Mutating a minibinder against a bacterial carboxymuconolactone decarboxylase-like protein

The starting design was a 64-residue, three-helix minibinder, and its target was a bacterial protein containing a carboxymuconolactone decarboxylase-like domain. Nothing here was measured: all structures and outcomes were computed.

Target: MPFLKSLPENAGPPHVFKRHPEVYGPFSEMSEALMNGPSPLSQAERELILAYAAGVMGCDFVYTGHSEVAYARGIPRGTLEALLEDPDSAPVNDRLRPLLAFVRKLAADPNGMRQEDADAVFAAGWDEDALHDAVAVTARAGFMHRLVQGMGFAPLDPEVAKSHAGKRVEHGYVNIYRTFRKPG

Starting design: LIDPDDKELFDELFELYMKILDEVVYNEDEPPDDILKRLVDEFSRRTGVSPEDILRSMRGFATV

A model of the two together, with the target as the first chain:
Amino acid sequence: MPFLKSLPENAGPPHVFKRHPEVYGPFSEMSEALMNGPSPLSQAERELILAYAAGVMGCDFVYTGHSEVAYARGIPRGTLEALLEDPDSAPVNDRLRPLLAFVRKLAADPNGMRQEDADAVFAAGWDEDALHDAVAVTARAGFMHRLVQGMGFAPLDPEVAKSHAGKRVEHGYVNIYRTFRKPG
Amino acid sequence: LIDPDDKELFDELFELYMKILDEVVYNEDEPPDDILKRLVDEFSRRTGVSPEDILRSMRGFATV
């Protein structure tokens, strides 16, 4: 049950976003630019990173929704489960491994980040824009993790998350729920 | 679950979700769970879909 009595039992982030458009209008535009704008990382790779970071943080809400979006964008099904169980043996290309190791450490132990962690990403052939985007996507997962837990929102059913993932792919982050438009 | 390949019904489900969002935010006179029940029951009567299936399917719109 959501913690706020003004929210119904089915509430989720769109209820919060609609109530606070001065906060979540810019947040949704930032999310669109970050997740779907120009990047050395594909849109599929950014959804993979978002879901992986959420899974490492233990955020079932964010993980369940965004893992299905990653799969809808073409990440092979099962990749995220394999990464969470054993990142060294997961079926990802060799260039992604150092980047995902960076993301895993950042998600679990942000105060422990060292220069050598970044250097491993660069040594794999990624540039500074790729590192920035991976950092920012990880931080976005952390923001939503705290928001959903702080509001008491229940995680999605995985079957429901799978059935709805195409809506996110089709509409992106700004327009998916029309939460910032006046009623018609 | 409402099938997302039934595009007309799935689009109607999305419009129900958006109406509930608007009413929860703007209808200060009706409790939020009563708004939810009323609008879900209206949709159920019109479409023949059970309230349980409507609520479960609509939950998928709850993420951003």

The binder's first helix lay across the target, with F10 and F14 against target H164, K167, I176 and Y177, and with Y17 and L21 against target P14 and H15. From the second helix, P32, D33 and L36 met the target loop running from S6 to N10. The third helix supplied salt bridges and hydrogen bonds, and the terminal V64 rested among target P13, P14, F17 and Y177. This design was the first baseline, the best design so far against which a trial was judged.

Trial 1. With Y17S, the binder was predicted to bind the target less readily. The tyrosine, in the first helix, had rested on target P14 and H15, whereas the variant could not be placed reliably. Aromatic rings pack well against proline and histidine, and serine was probably too small to supply that surface. The mutation was dropped.

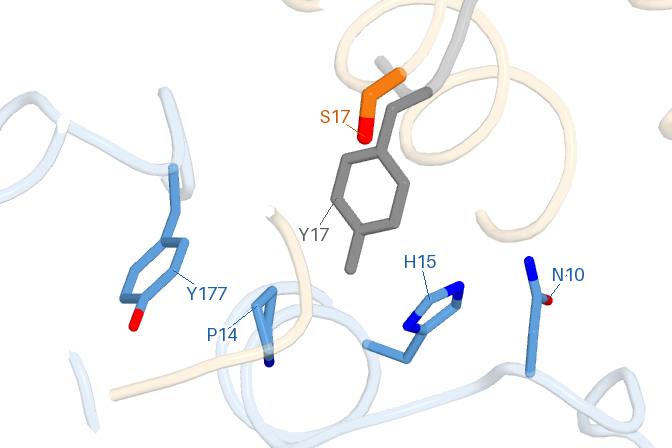
Y17S near target N10, P14, H15 and Y177, with the old side chain in gray, the new one in orange and target residues in blue. The close-ups each come from a single predicted structure, whose polar contacts are dashed; the discussion ignores those that don't recur across predictions.

Trial 2. F14G+Y17A+L21F+L36K was expected to leave the binder holding the target far less tightly. The first three positions had formed a broad face of the first helix, covering target P14, H15, K167, I176 and Y177, while binder L36 had touched target N10. No dependable complex emerged. Loss of nonpolar surface was a plausible cause, but the mutations could not be judged separately, and none was kept.

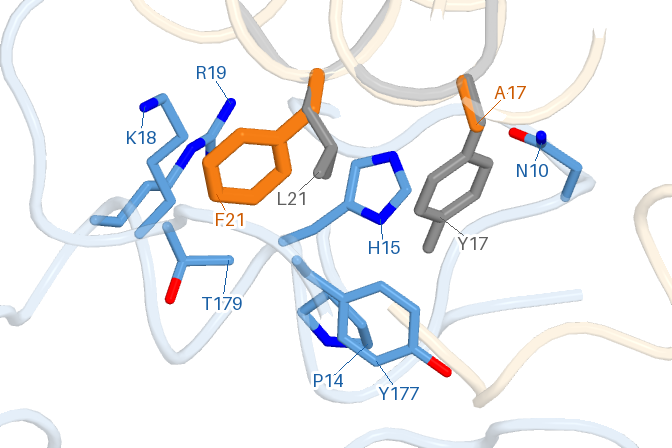
L21F and Y17A, with the variant laid onto the baseline pose, near target P14, H15, K18 and Y177.

Trial 3. The sequence containing D33N bound the target more tightly in the prediction and became the baseline. The aspartate, in the second helix, had hydrogen-bonded to the backbone of target E9 while lying near that residue's negative charge. Asparagine kept the bond and also packed against target P8 and E9. Relief of repulsion, with almost no change of shape, was the likely benefit. Elsewhere, binder T63 shifted from target L156 to G65 and H66.

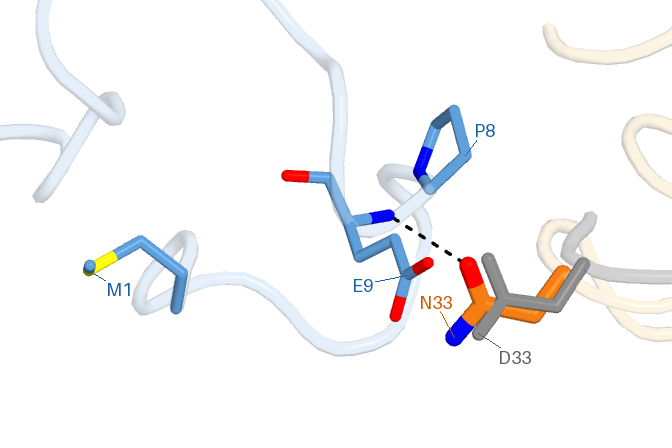
D33N beside target M1, P8 and E9.

Trial 4. Carrying F14M+Y17Q+Y26L+L36G, the binder was predicted to bind much less readily. In this baseline, binder F14 and Y26 only grazed the target, but Y17 lay on target P14 and H15, and L36 on target P8 and N10. The variant found no convincing position. Replacing the two better-packed residues may have mattered most, though the trial did not isolate them. The baseline stood.

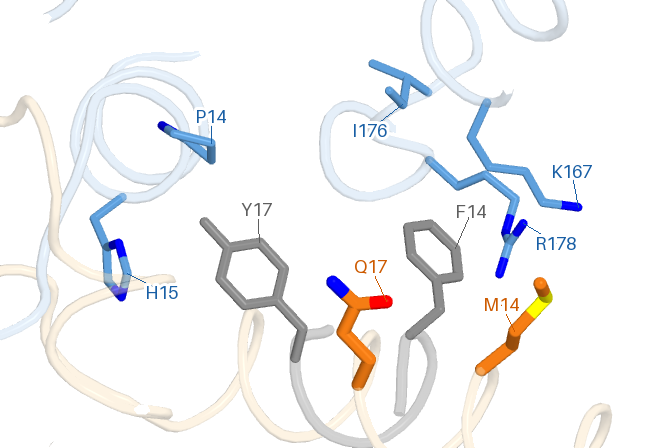
F14M and Y17Q, overlaid on the baseline pose, near target P14, H15, I176 and R178.

Trial 5. By the calculation, V64E left the binder less tightly bound, and it was discarded. The terminal glutamate formed salt bridges with target R140 and R168, but gave up the valine's packing on target P14, M144 and Y177. The new charge pairs apparently did not repay the lost packing and the cost of drawing a charged side chain out of water into a largely nonpolar site.

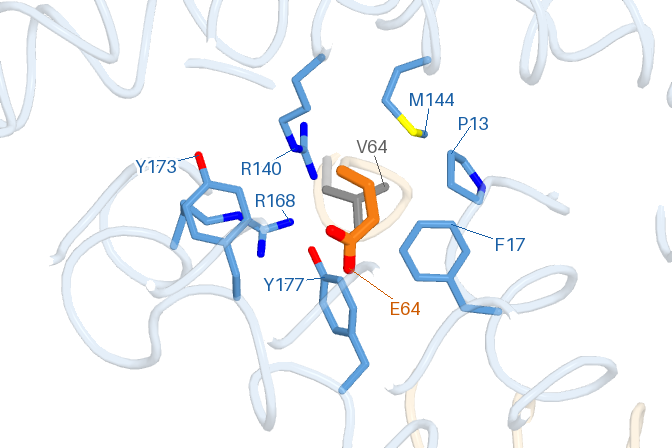
V64E among target P13, F17, R140, M144, R168 and Y177.

Trial 6. The sequence containing L36K was predicted to bind far more loosely. The leucine, in the second helix, had packed against target P8 and N10, and with lysine there the binder had no reliable placement. This single change suggested that the site needed a compact hydrophobic group and tolerated a charge poorly. It could also have sufficed to explain trial 2. Leucine stayed.

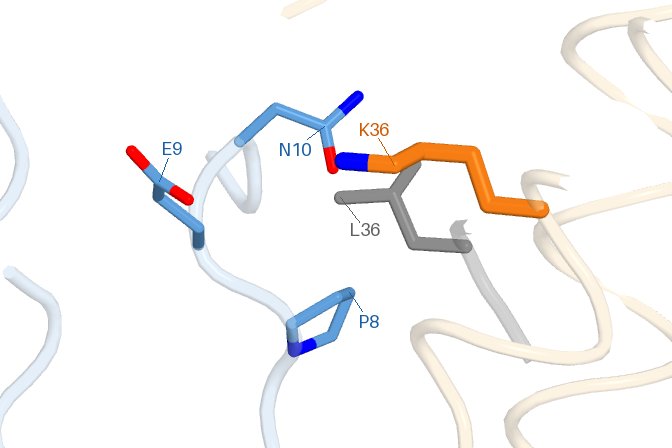
L36K beside target P8, E9 and N10.

Trial 7. With M18Y+Y26F, the modelled binder engaged the target less readily. In the first helix, Y18 touched target T179 as methionine had, and F26 lay more fully against target K18 than tyrosine had. However, binder V25 lost target R19, and binder T63 lost target G65 and H66. The cost may therefore have come from a shift in how the binder sat. Neither mutation was retained.

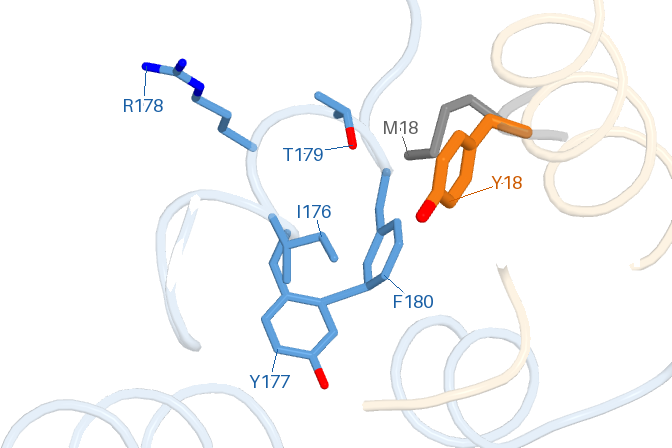
M18Y near target Y177, R178, T179 and F180.

Trial 8. P4H+V24H+L55H+R59Q was computed to leave the binder far less tightly attached, and the baseline was unchanged. Binder R59, in the third helix, had hydrogen-bonded to the backbone of target N10, A11 and A154, linking distant parts of that chain. Binder P4 had met target S163, binder V24 had met target P8 and R19, and binder L55 had brushed target N10. The shorter glutamine may have failed to span the arginine's site, but with four changes and no trustworthy complex this remained conjecture.

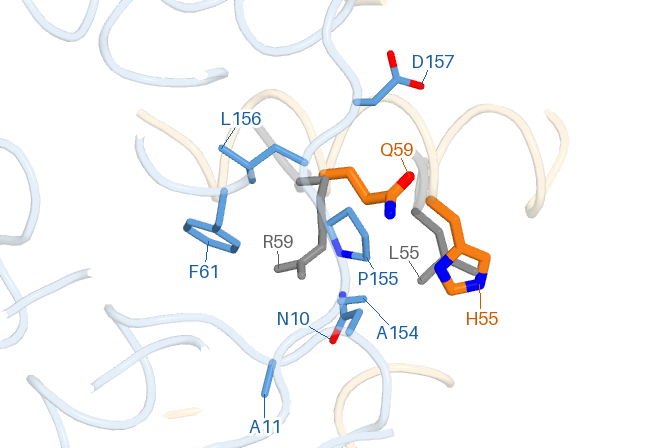
R59Q and L55H, overlaid on the baseline pose, near target N10, A11, A154 and P155.

Trial 9. The sequence containing F14W+F61M bound much more loosely in the model and was set aside. Binder W14 packed on target H164, K167, I176 and Y177, where phenylalanine had made only glancing contact. Binder M61 preserved the packing on target H164 and the backbone bond to target Y177. These local contacts did not explain the result, although losses elsewhere, including that of binder Y17 on target P14, hinted at a displaced first helix.

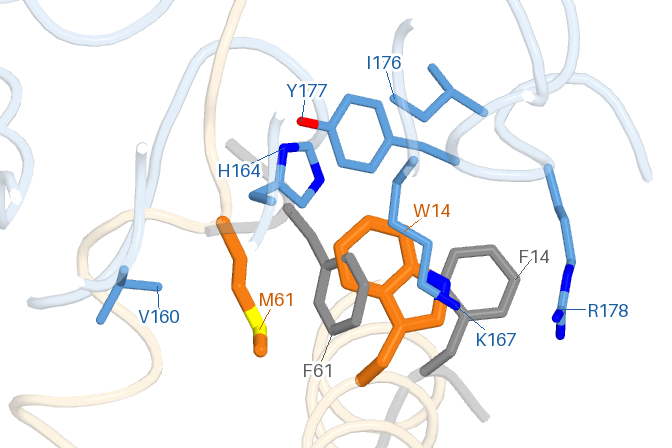
Binder mutations F14W and F61M near target H164, K167, I176 and Y177.

Trial 10. Given V25A+E28K, the binder was predicted to bind more readily, and both mutations entered the baseline. Alanine only skimmed target K18 and R19, against which the first helix's valine had packed. Binder position 28, in a loop, had no lasting contact with the target before or after. The contacts thus offered no explanation, and neither mutation could be credited alone.

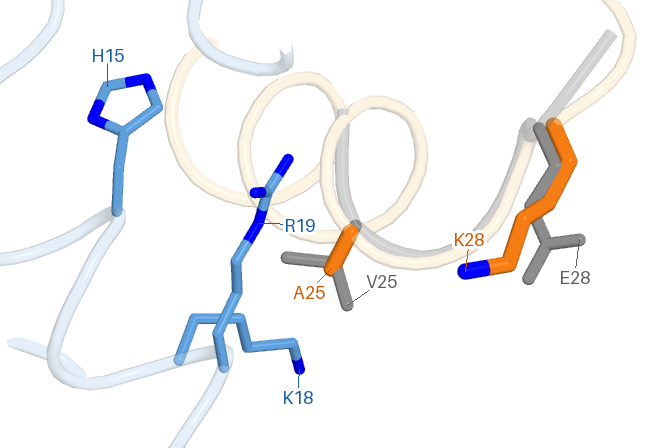
V25A and E28K with target H15, K18 and R19.

Trial 11. F10W+D29K was expected to leave the binder holding on much less tightly. Binder F10 had lain on target H164 and K167, whereas tryptophan settled on target V160 and S163, and binder L1 and P4 lost their contacts with that same target helix. Binder position 29 made no steady contact in either form. In this variant the larger ring may have displaced the binder's N-terminal loop, though an effect of the charge reversal could not be excluded. The pair was dropped.

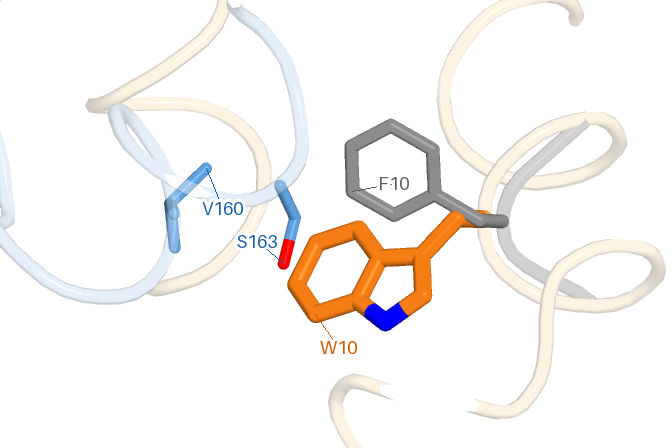
F10W near target V160 and S163, with the old binder laid onto the new pose.

Trial 12. The sequence containing F10W alone was predicted to bind more loosely and was not adopted. Tryptophan again left target H164 and K167, this time merely brushing target S163, and binder V24 lost its backbone bond to target R19. The ring seemed costly when it failed to occupy the phenylalanine's site. The milder decline suggested that D29K had contributed in trial 11.

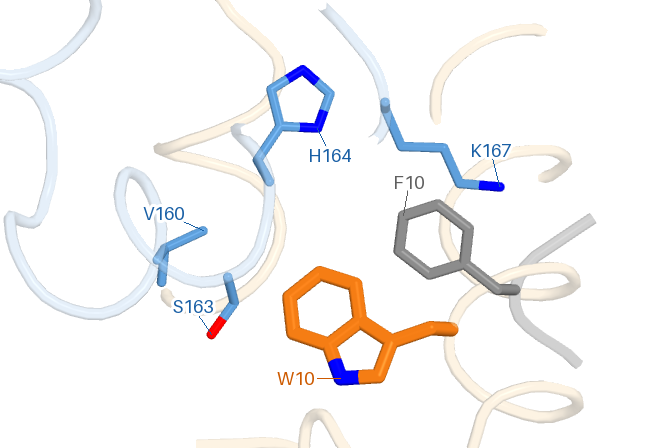
F10W with target V160, S163, H164 and K167.

Trial 13. Bearing D11N+Y26N+P32R+S57D, the binder was computed to bind less readily. Binder R32 kept the proline's contacts with target S6, L7 and P8, binder D57 added a hydrogen bond to target H164, and binder N11 just reached target K167. On the other side of the balance, binder N26 lost the tyrosine's packing on target K18, and binder V24 lost its bond to target R19. These losses may have outweighed the additions. The baseline was retained.

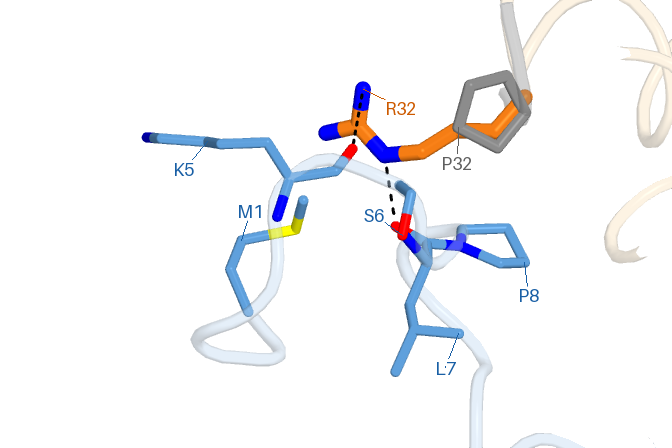
P32R beside target K5, S6, L7 and P8.

Trial 14. In the prediction, D5N+F10W+I54V+T63N left the binder more tightly bound, and all four mutations were carried forward. In the binder's tail, N63 kept the threonine's backbone bond to target Y177 and added hydrogen bonds to target H66, R168 and the backbone of G65. Binder W10 this time stayed on target H164 and K167, while binder positions 5 and 54 remained off the interface. Asparagine's amide both donates and accepts hydrogen bonds, making T63N a plausible source of the gain, but it was not tested alone.

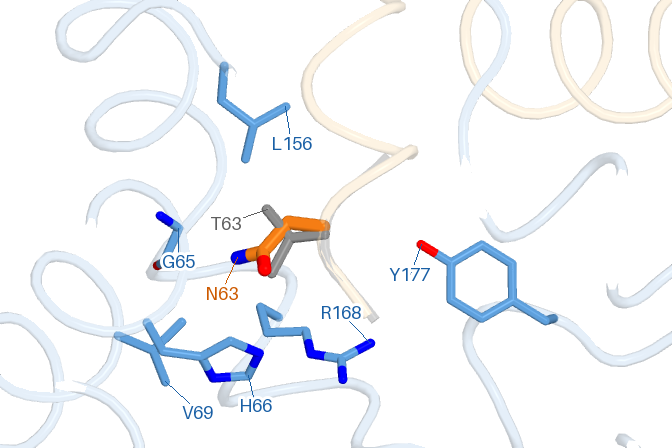
T63N among target G65, H66, L156, R168 and Y177.

Trial 15. The sequence containing L36Y+S57I was modelled as binding far more loosely and was rejected. Binder Y36 still packed on target P8 and N10, but nearby N33 lost its packing on target E9. In the third helix, I57 lacked the serine's backbone bond to target H164 and scarcely reached target V160, while binder L1 came away from the target. Added bulk at either site could have disturbed the fit.

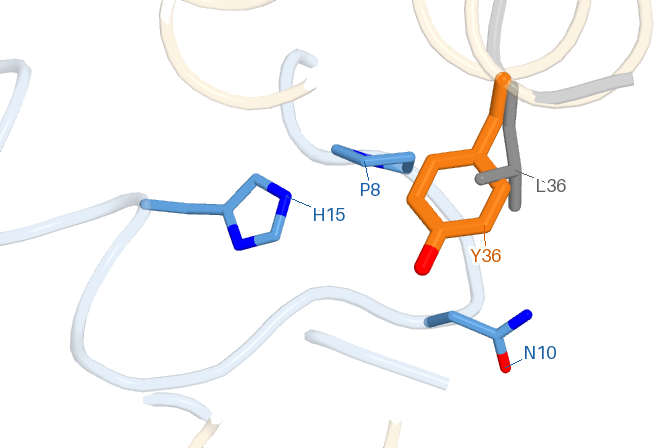
L36Y near target P8, N10 and H15.

Trial 16. With A25E+R56W+M58E+G60N, the binder was predicted to bind far less readily. Binder E25 gained a salt bridge to target R19, and binder E58 and N60 hydrogen-bonded to target N10 and D157, respectively. Tryptophan, however, could not replace the salt bridges from binder R56 to target D157 and E159. Binder L1 also detached, and W10 slipped off target H164. Leaving the acidic patch unpaired was one plausible cause among several. None of the mutations was kept.

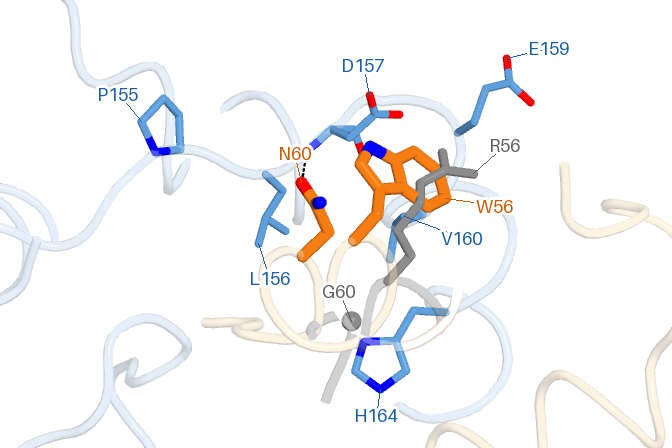
R56W and G60N near target D157, E159, V160 and H164.

Trial 17. P32Y was expected to leave the binder much less tightly bound, so proline stayed. In the second helix it had fitted against target S6, L7 and P8, of which tyrosine reached only P8. Binder V24 lost its hold on target P8 and R19, and binder N33 lost its hydrogen bond to target E9. Since arginine had preserved the local packing in trial 13, the broad, rigid ring seemed a likelier problem than length alone.

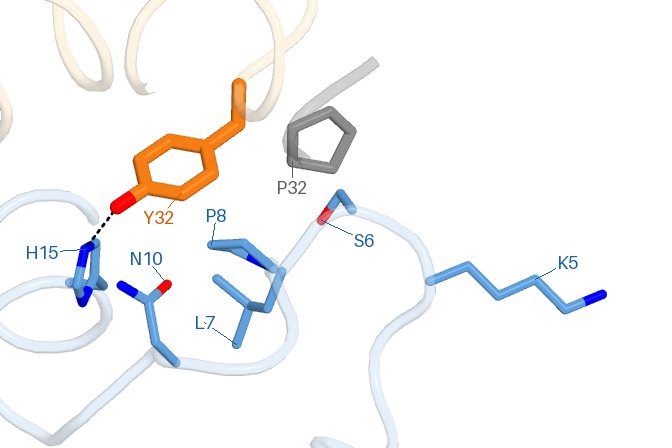
P32Y beside target S6, L7, P8 and N10.

Trial 18. The sequence containing L1K+S57Q+F61Y+V64W bound far more loosely in the calculation and was not kept. Binder K1 abandoned target E159 and V160, and binder Y61 lost the backbone bond to target Y177, although binder Q57 added a bond to target H164. The terminal W64 spread onto target M144, Y173 and I176, but lost target P14 and the backbone bond to target R168. Wider contact apparently did not compensate for the lost anchors, though no single mutation could be blamed.

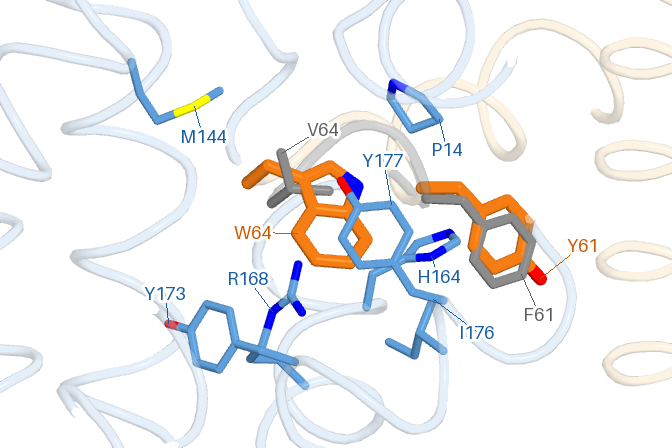
Binder mutations V64W and F61Y near target P14, M144, H164, R168 and Y177.

The best design overall was that of trial 14, which differed from the start by D5N+F10W+V25A+E28K+D33N+I54V+T63N. It was predicted to bind far more tightly than the starting design, and its interface was modelled with confidence.

Final design: LIDPNDKELWDELFELYMKILDEVAYNKDEPPNDILKRLVDEFSRRTGVSPEDVLRSMRGFANV

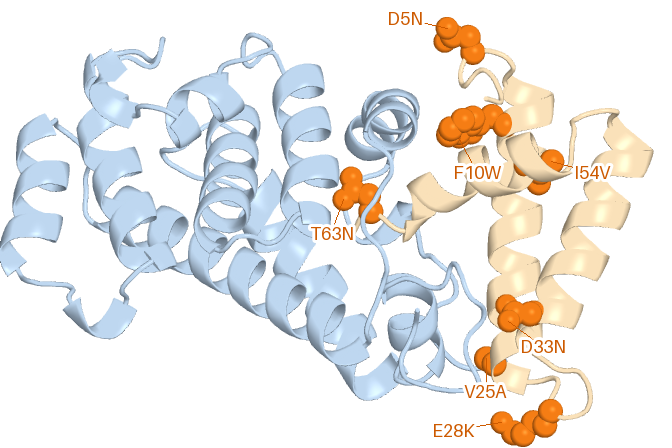
The final complex, with the target in pale blue, the binder in pale orange and the side chains that differ from the start as orange spheres.

Along the target's N-terminal loop, the predictions favored proline at binder position 32, a neutral amide at 33 beside target E9, and leucine at 36. They also favored tyrosine at binder position 17, lying on target P14 and H15, and valine at 64, whose backbone bonded to target R140 and R168. Each of these preferences had the support of a single mutation.

Less directly, combined mutations pointed to keeping binder R56 opposite target D157 and E159, binder R59 against the target's backbone, and the backbone bonds of binder S57 and F61. The best design also had a hydrogen-bonding asparagine at position 63 and an aromatic ring at 10 seated on target H164 and K167, although tryptophan there was unfavorable on its own. The changes to avoid in the binder were a small residue at 17, a bulky ring at 32, an acidic side chain at 33 or 64, and lysine at 36. New salt bridges and larger side chains generally brought no predicted benefit when existing packing and backbone bonds were lost along the way.